Q: How does a minibinder grip a mostly helical surface where small alanines and glycines lie among greasy and polar side chains? The target is a monooxygenase from Actinomycetes.

Target sequence: MYVRIVTFALADLSPEDYTAHAEQIAGAFTAWPGLLSKVWLADPATNTYGGVYVFESRDAAQASRETAVFAGLLDSPHFTELSIREFDVLDGPTAVTGGALTGR

Starting binder: SEARFRDFVEFMRRVIEVRVEELKDEDGRVSDEEFEEIEEHLYLTIRLFVPEEDRERAEAVLEELIEEFRRRYQ

Here is the predicted structure of the unmutated complex.
């Protein structure tokens, strides 16, 4: 497993419009090759949004970086203060507490 | 780039595919109002993810995709 954590602030885009957009497109992520899950993040108090992506492999995460959606995340004026961090998973302890995330 | 544009078109197609399957009624049909809602939200998605120089072209493709799906789901 391989994890990506993305956070950003909204610019010239209401939280309501962002949420409606997210709800509209969320289903498309279920067909992404090697994406096991995505948790959509919101913290309106700090104007911070984002996602936690769980990929089956580093190769799947790398392939997702070649998508138009990822490119748009990087260059859209509507997503500011962008932070992207990626992690290998500690398999041992994750198997103890990660349950559903460790599918197969 | 053309690769980025093609990938975005396929992304829009997947969004529409999923949404129509979620919305279709017992007869397998999706209403005009539901298609209008899908299209309106995808205009916002284009604004968010597509460079300004490509937006008009992306909007034209969106309209073609919506018409394609209307013919299948009435």
């Amino acid at each position: 497993m391989y994890v990506r954590i993305v956070t950003f602030a909204l610019a010239d885009l209401s939280p309501e419009d962002y949420t409606a957009h997210a709800e509209q497109i969320a289903g498309a992520f279920t067909a992404w090759p090697g994406l096991l899950s995505k948790v959509w993040l919101a913290d309106p108090a700090t104007n911070t949004y984002g996602g936690v992506y769980v990929f089956e492999s580093r190769d799947a995460a790398q392939a997702s970086r070649e998508t138009a959606v990822f490119a748009g995340l990087l260059d859209s004026p509507h997503f500011t203060e962008l932070s992207i961090r990626e992690f290998d998973v500690l398999d041992g302890p994750t198997a103890v507490t990660g349950g559903a995330l460790t599918g197969r | 780039s053309e690769a980025r544009f093609r990938d975005f078109v396929e992304f829009m197609r997947r969004v529409i595919e999923v949404r129509v399957e979620e919305l279709k009624d017992e007869d397998g049909r999706v209403s005009d109002e539901e298609f209008e809602e899908i299209e309106e939200h995808l205009y916002l998605t284009i604004r968010l993810f597509v460079p300004e120089e490509d937006r008009e072209r992306a909007e034209a493709v969106l309209e073609e995709l919506i018409e394609e799906f209307r013919r299948r789901y009435q």

A: It must match shape while giving buried polar groups partners, here using its first two helices. All structures are computed, and each effect comes from comparing modelled interfaces rather than from measurement.

Q: The binder's Val15 touches the target's Gln24 and Ile25, Val18 meets Gly27, and Arg19 hydrogen-bonds to Gln24. V15M, V18G and R19S would impair recognition. True?

A: True, predicted recognition is severely impaired, with no reliable placement. Methionine may crowd the interface, and glycine may loosen the helix.

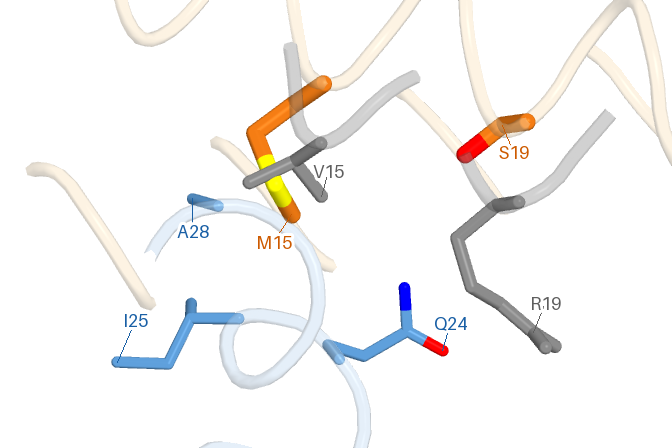
V15M and R19S near target Gln24, Ile25 and Ala28, with old side chains gray, new ones orange and target residues blue. These views use one predicted model apiece and draw its polar contacts as dashes; some don't hold up in repeat predictions, and the text doesn't count them.

Q: Binder Phe11 covers target Ile25, Ala28 and Val69, Arg14 touches Ala28 and Ala31, and Ile38's backbone bonds to Gln24. Are F11I, R14V and I38L likely to strengthen binding?

A: No, they probably weaken it greatly. Leu38 keeps the bond, but Ile11 reaches only Val69 and Val14 only Ala28, suggesting too much lost coverage.

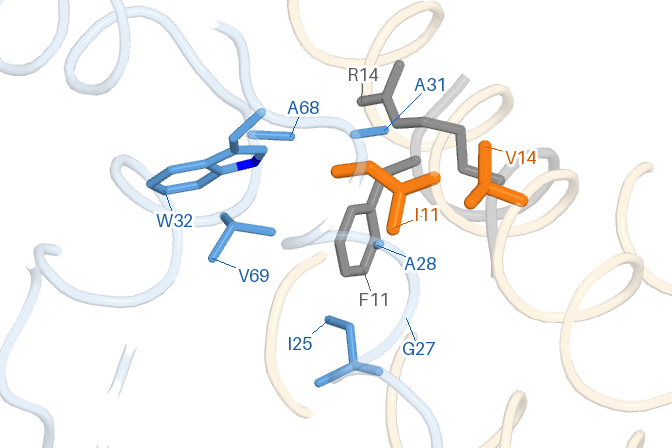
F11I and R14V near target Ile25, Ala28, Ala31 and Val69.

Q: Binder Leu48 nestles among target Leu13, His21, His78 and Phe79, while Leu42 grazes Gln24. If I introduce L42N and L48T, with R14Y beside the alanines, does binding go down?

A: Yes, predicted binding drops sharply. Tyr14 keeps both alanines, but Thr48 loses Leu13 and His78, perhaps being too short for that pocket.

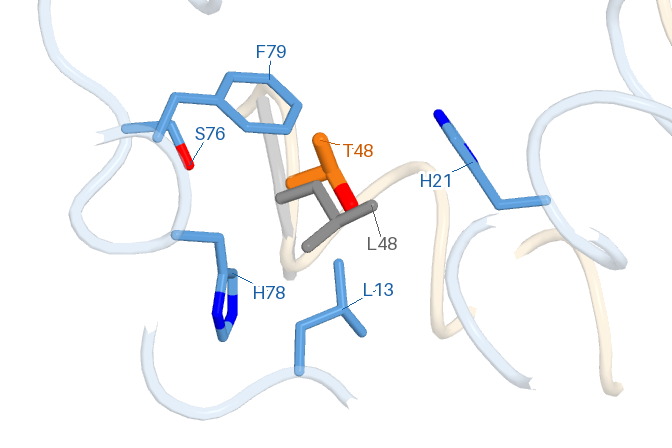
L48T near target Leu13, His21, His78 and Phe79.

Q: Binder Leu44 touches target Asp17, and Arg47 skims Asp12 and His78. L44H and R47N, with F11Q at the greasy patch, would impair recognition. True?

A: True, severely: the prediction finds no dependable arrangement. Burying glutamine's polar amide against hydrocarbon is one plausible cost.

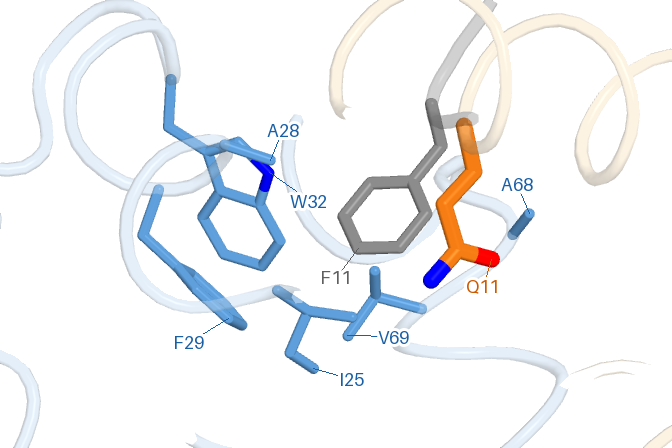
F11Q near target Ile25, Ala28 and Val69.

Q: Binder Phe49 contacts target His21, Val69, Gly72 and Phe79. Is F49M, with F11L and R14Y, likely to strengthen binding?

A: No, it probably becomes far weaker. Tyr14 gains a hydrogen bond to target Thr30, but Met49 trades Phe79 for Ala68, and Leu11 retains only Val69. Losing both phenyl rings may hollow out the interface.

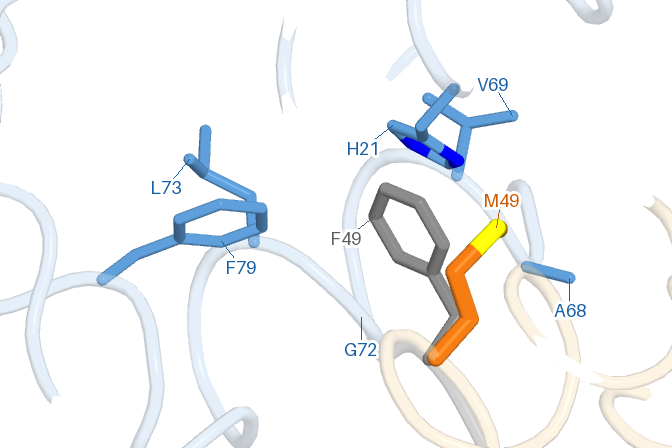
F49M near target His21, Ala68, Val69 and Phe79.

Q: If I introduce F11S, R14K and R47G at those same binder sites, does binding go down?

A: Yes, it falls steeply in the model, with no trustworthy placement. Serine probably leaves the target's greasy patch uncovered.

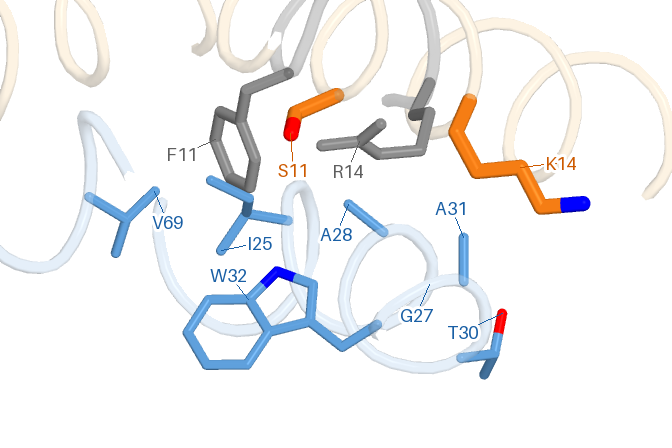
F11S and R14K near target Ile25, Ala28, Ala31 and Val69.

Q: Binder Asp7 touches target Thr67 and Ala68, hydrogen-bonding to the latter's backbone. D7E, V15W and F49S would impair recognition. True?

A: True, predicted recognition suffers badly, and the docking is uncertain. Tryptophan may not fit, while serine could leave a cavity.

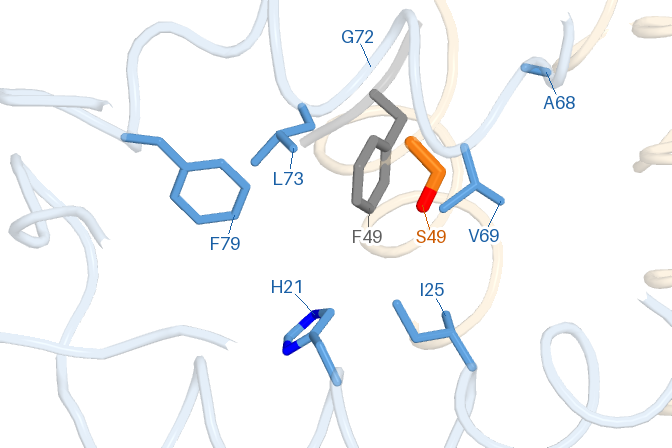
F49S near target His21, Val69, Gly72 and Phe79.

Q: Binder Val15 and Ile38 both meet target Gln24, and Phe49 lies against His21 and Phe79. Are V15S, I38M and F49Y likely to strengthen binding?

A: Yes, likely, and this candidate becomes the current lead. Tyr49 preserves the ring's contacts, Met38 rests against Gln24, and Ser15 makes only light contact. Binder Arg14 gains a hydrogen bond to target Thr30. A smaller residue 15 may let the helices settle, though no mutation is tested alone.

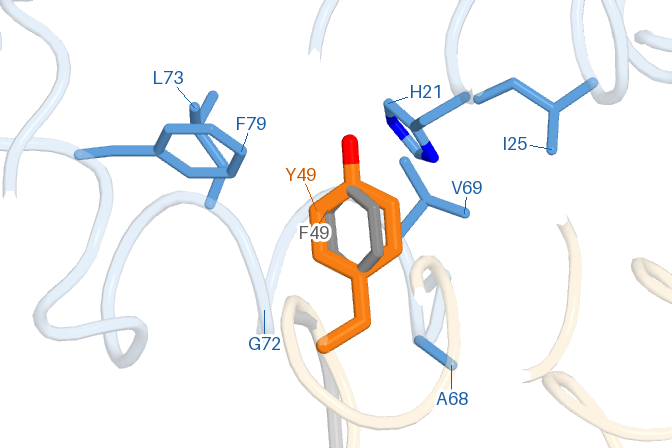
F49Y near target His21, Val69, Gly72 and Phe79.

Q: The lead's Arg4 touches target Ala68 and Ala71 and forms a salt bridge with Asp75. If I introduce R4A, with D7S and V18A, does binding go down?

A: Yes, a large drop is predicted. Ala18 still meets Gly27, but the salt bridge and Asp7's hydrogen bond vanish, probably freeing that end of the helix.

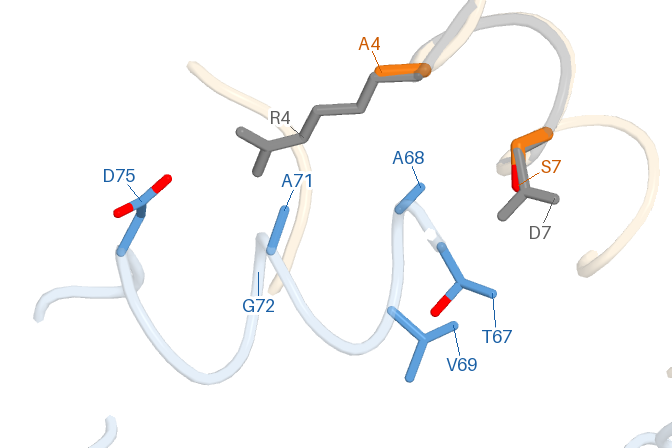
D7S and R4A near target Thr67, Ala68, Ala71 and Asp75.

Q: Binder Arg14 now reaches target Thr30 as well as the alanines, while Glu34 and Glu67 make no lasting contact. R14L, E34D and E67A would impair recognition. True?

A: Not true; predicted recognition stays about steady, and the lead stands. Leu14 still covers Ala28 and Ala31, suggesting that hydrocarbon matters more here than charge.

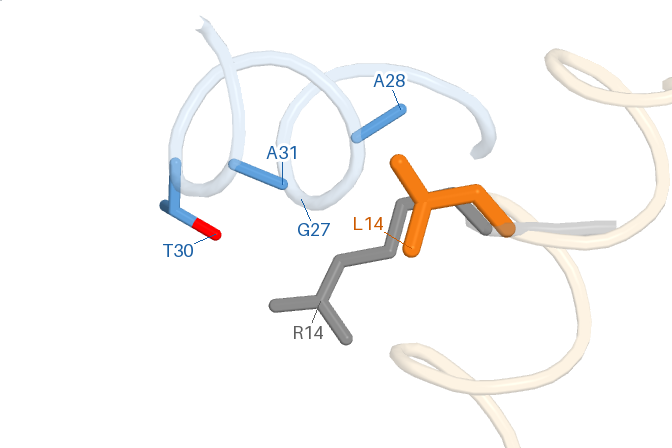
R14L near target Ala28, Thr30 and Ala31.

Q: In the lead, Arg19 brushes target Gln24 and Leu42 leans on it. Are R19H and L42P, with R14T, likely to strengthen binding?

A: No, they probably weaken it greatly. His19 bonds to Gln24's backbone, but Thr14 loses Thr30 and Ala31, and proline may distort the binder's second helix.

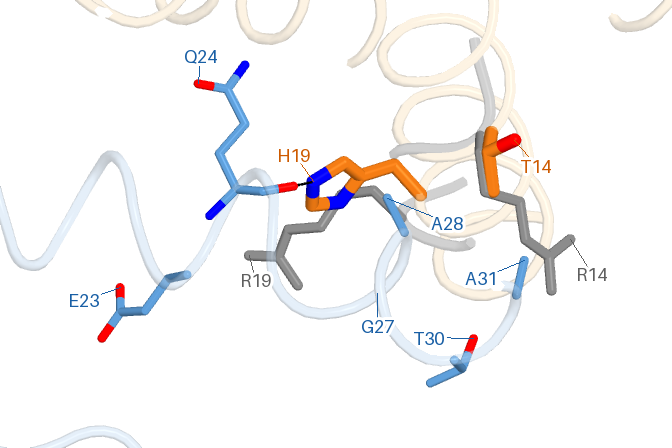
R14T and R19H near target Gln24, Ala28, Thr30 and Ala31.

Q: The lead's Leu44 touches target Asp17 and His21. If I introduce L44F, with D7T beside Ala68 and V18F beside Gly27, does binding go down?

A: Yes, predicted binding drops heavily. Phe44 adds target Leu13, but binder Leu48 loses it. Thr7 lacks the backbone bond, and Arg4's salt bridge disappears. The larger rings may displace the binder.

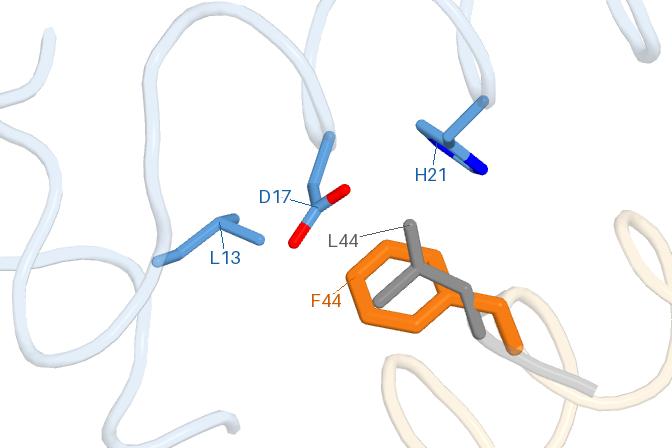
L44F near target Leu13, Asp17 and His21.

Q: Binder Ser15 lightly contacts target Gln24, Ile25 and Ala28. S15M, with R4N and D7Y near Ala68, would impair recognition. True?

A: True, the predicted loss is large, with no convincing docking. Removing both charged anchors while enlarging residue 15 could explain it.

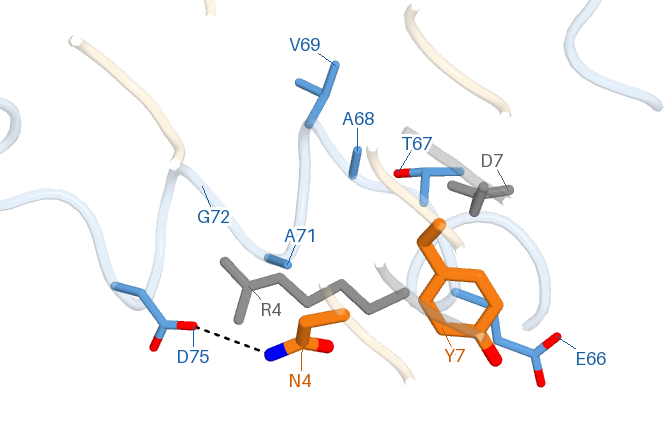
D7Y and R4N near target Thr67, Ala68 and Asp75.

Q: The lead's Phe8 touches target Ala68, and Phe11 now also reaches Phe29. Are F8M, F11I and R14Y likely to strengthen binding?

A: No, probably neutral, so the lead stays. Met8 keeps Ala68, Ile11 makes only faint contacts, and Tyr14 spreads across Gly27, Ala28 and Ala31. That spread may compensate, but the contacts don't fully explain the tolerance.

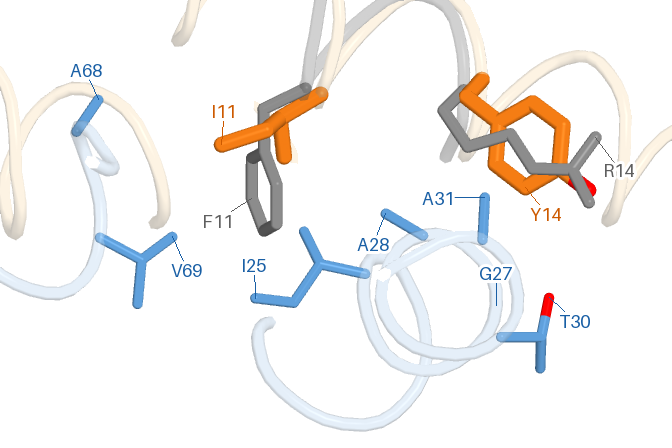
R14Y and F11I near target Gly27, Ala28, Ala31 and Val69.

Q: If I introduce R4L, D7T and R14G, replacing the binder's partners for Asp75, Ala68 and Thr30, does binding go down?

A: Yes, it drops in the prediction. Thr7 keeps the backbone bond this time, but Leu4 cannot pair with Asp75 and Gly14 scarcely reaches Ala28. Both losses plausibly contribute.

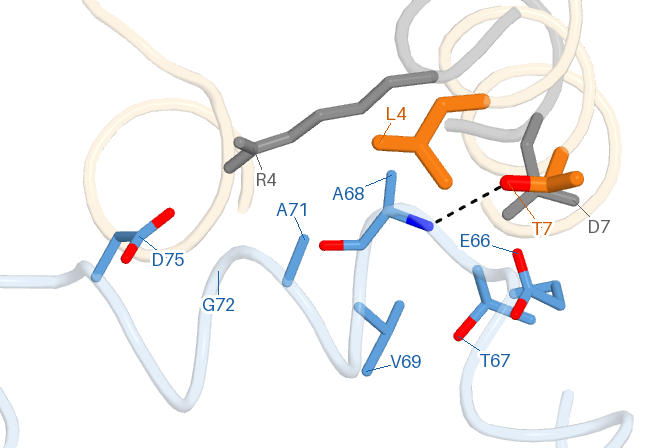
R4L and D7T near target Thr67, Ala68 and Asp75.

Q: Binder Met38 rests on target Gln24, and Val18 on Gly27. D7Y, V18E and M38K would impair recognition. True?

A: True, predicted recognition collapses, leaving no credible placement. Tyrosine may be too bulky for Asp7's spot, and Gly27 offers glutamate no countercharge.

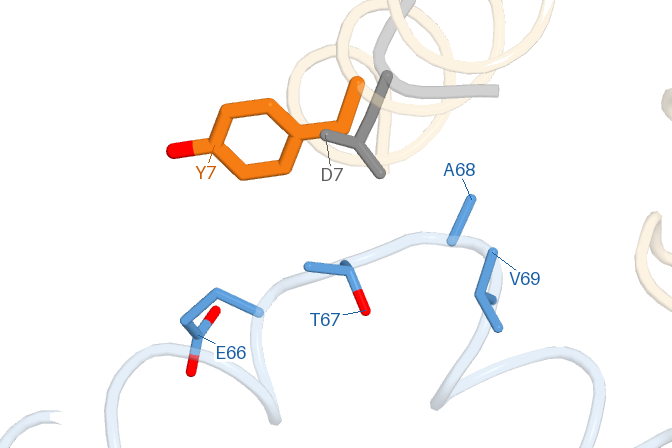
D7Y near target Thr67, Ala68 and Val69.

Q: Binder Tyr49 spans target His21, Val69, Gly72 and Phe79. Is Y49N, with D7H and F11M, likely to strengthen binding?

A: No, it probably weakens it greatly. Met11 reaches target Trp32, but His7 loses steady contact and Asn49 touches only Ala68 and Val69, apparently too small to replace the ring.

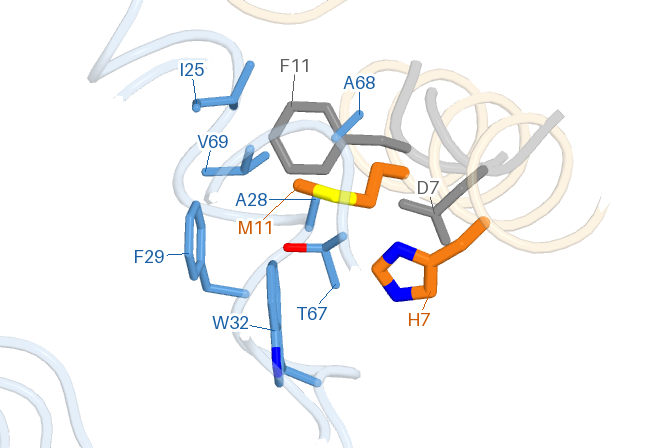
F11M and D7H near target Phe29, Trp32, Ala68 and Val69.

Q: Binder His41 touches target Ala20 and Gln24, Arg19 grazes Gln24, and Leu44 meets Asp17 and His21. If I introduce R19S, H41I and L44I, does binding go down?

A: No, predicted binding goes up, making this the current lead. Ser19 hydrogen-bonds to Gln24, Ile41 keeps both neighbours, and Ile44 retains Asp17, although Arg14's bond and Met38's contact fade. Compact side chains may fit better around Gln24. R19S also appears in a much weaker candidate, so context matters.

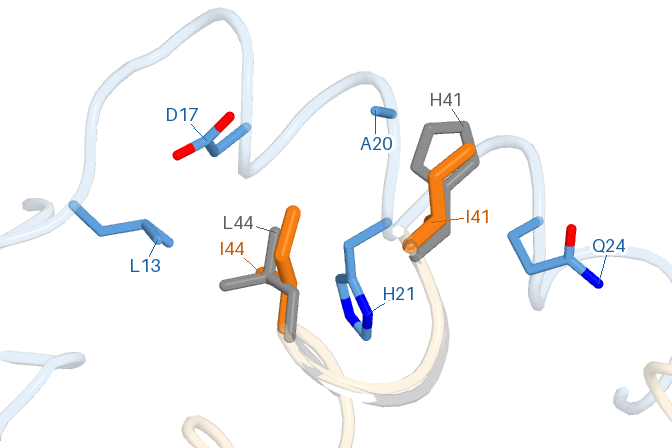
H41I and L44I near target Asp17, Ala20, His21 and Gln24.

Q: Which design is best overall?

A: That last candidate, carrying V15S, R19S, I38M, H41I, L44I and F49Y, is predicted to bind better than the start, with a confidently modelled interface.

Final sequence: SEARFRDFVEFMRRSIEVSVEELKDEDGRVSDEEFEEMEEILYITIRLYVPEEDRERAEAVLEELIEEFRRRYQ

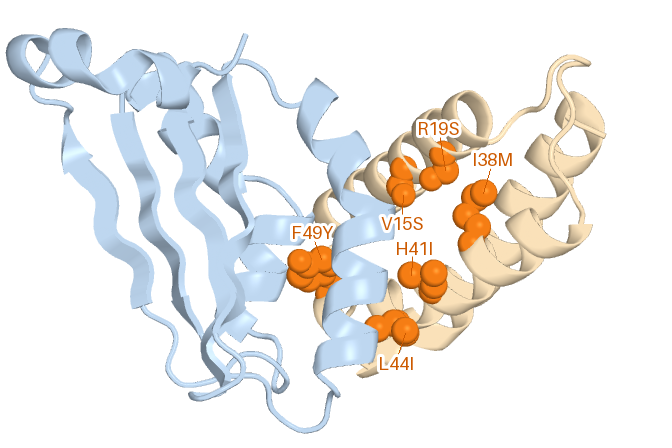
The final complex, with the target pale blue, the binder pale orange and side chains that differ from the start as orange spheres.

Q: What does this target want from a binder?

A: The predictions favor a hydrophobic core: Leu48 against target Leu13, His21, His78 and Phe79, an aromatic ring at 49 over Val69 and Gly72, and Phe11 over Ile25 and Ala28, though isoleucine passes there in one combination. Position 14 seems to need enough hydrocarbon to span Ala28 and Ala31, and Val18 and isoleucines at 41 and 44 add compact contacts.

Around that core, they favor matched polar groups. Binder Arg4 pairs with target Asp75, Asp7 with Ala68's backbone, Thr45 with His21, Arg47 with Asp12 and His78, and serines 15 and 19 with Gln24.

They disfavor bulk at 15, small polar residues at 11, 48 or 49, replacing Arg4 or Asp7, and glycine or proline within the contacting helices. Because the mutations come in groups, each preference remains an inference.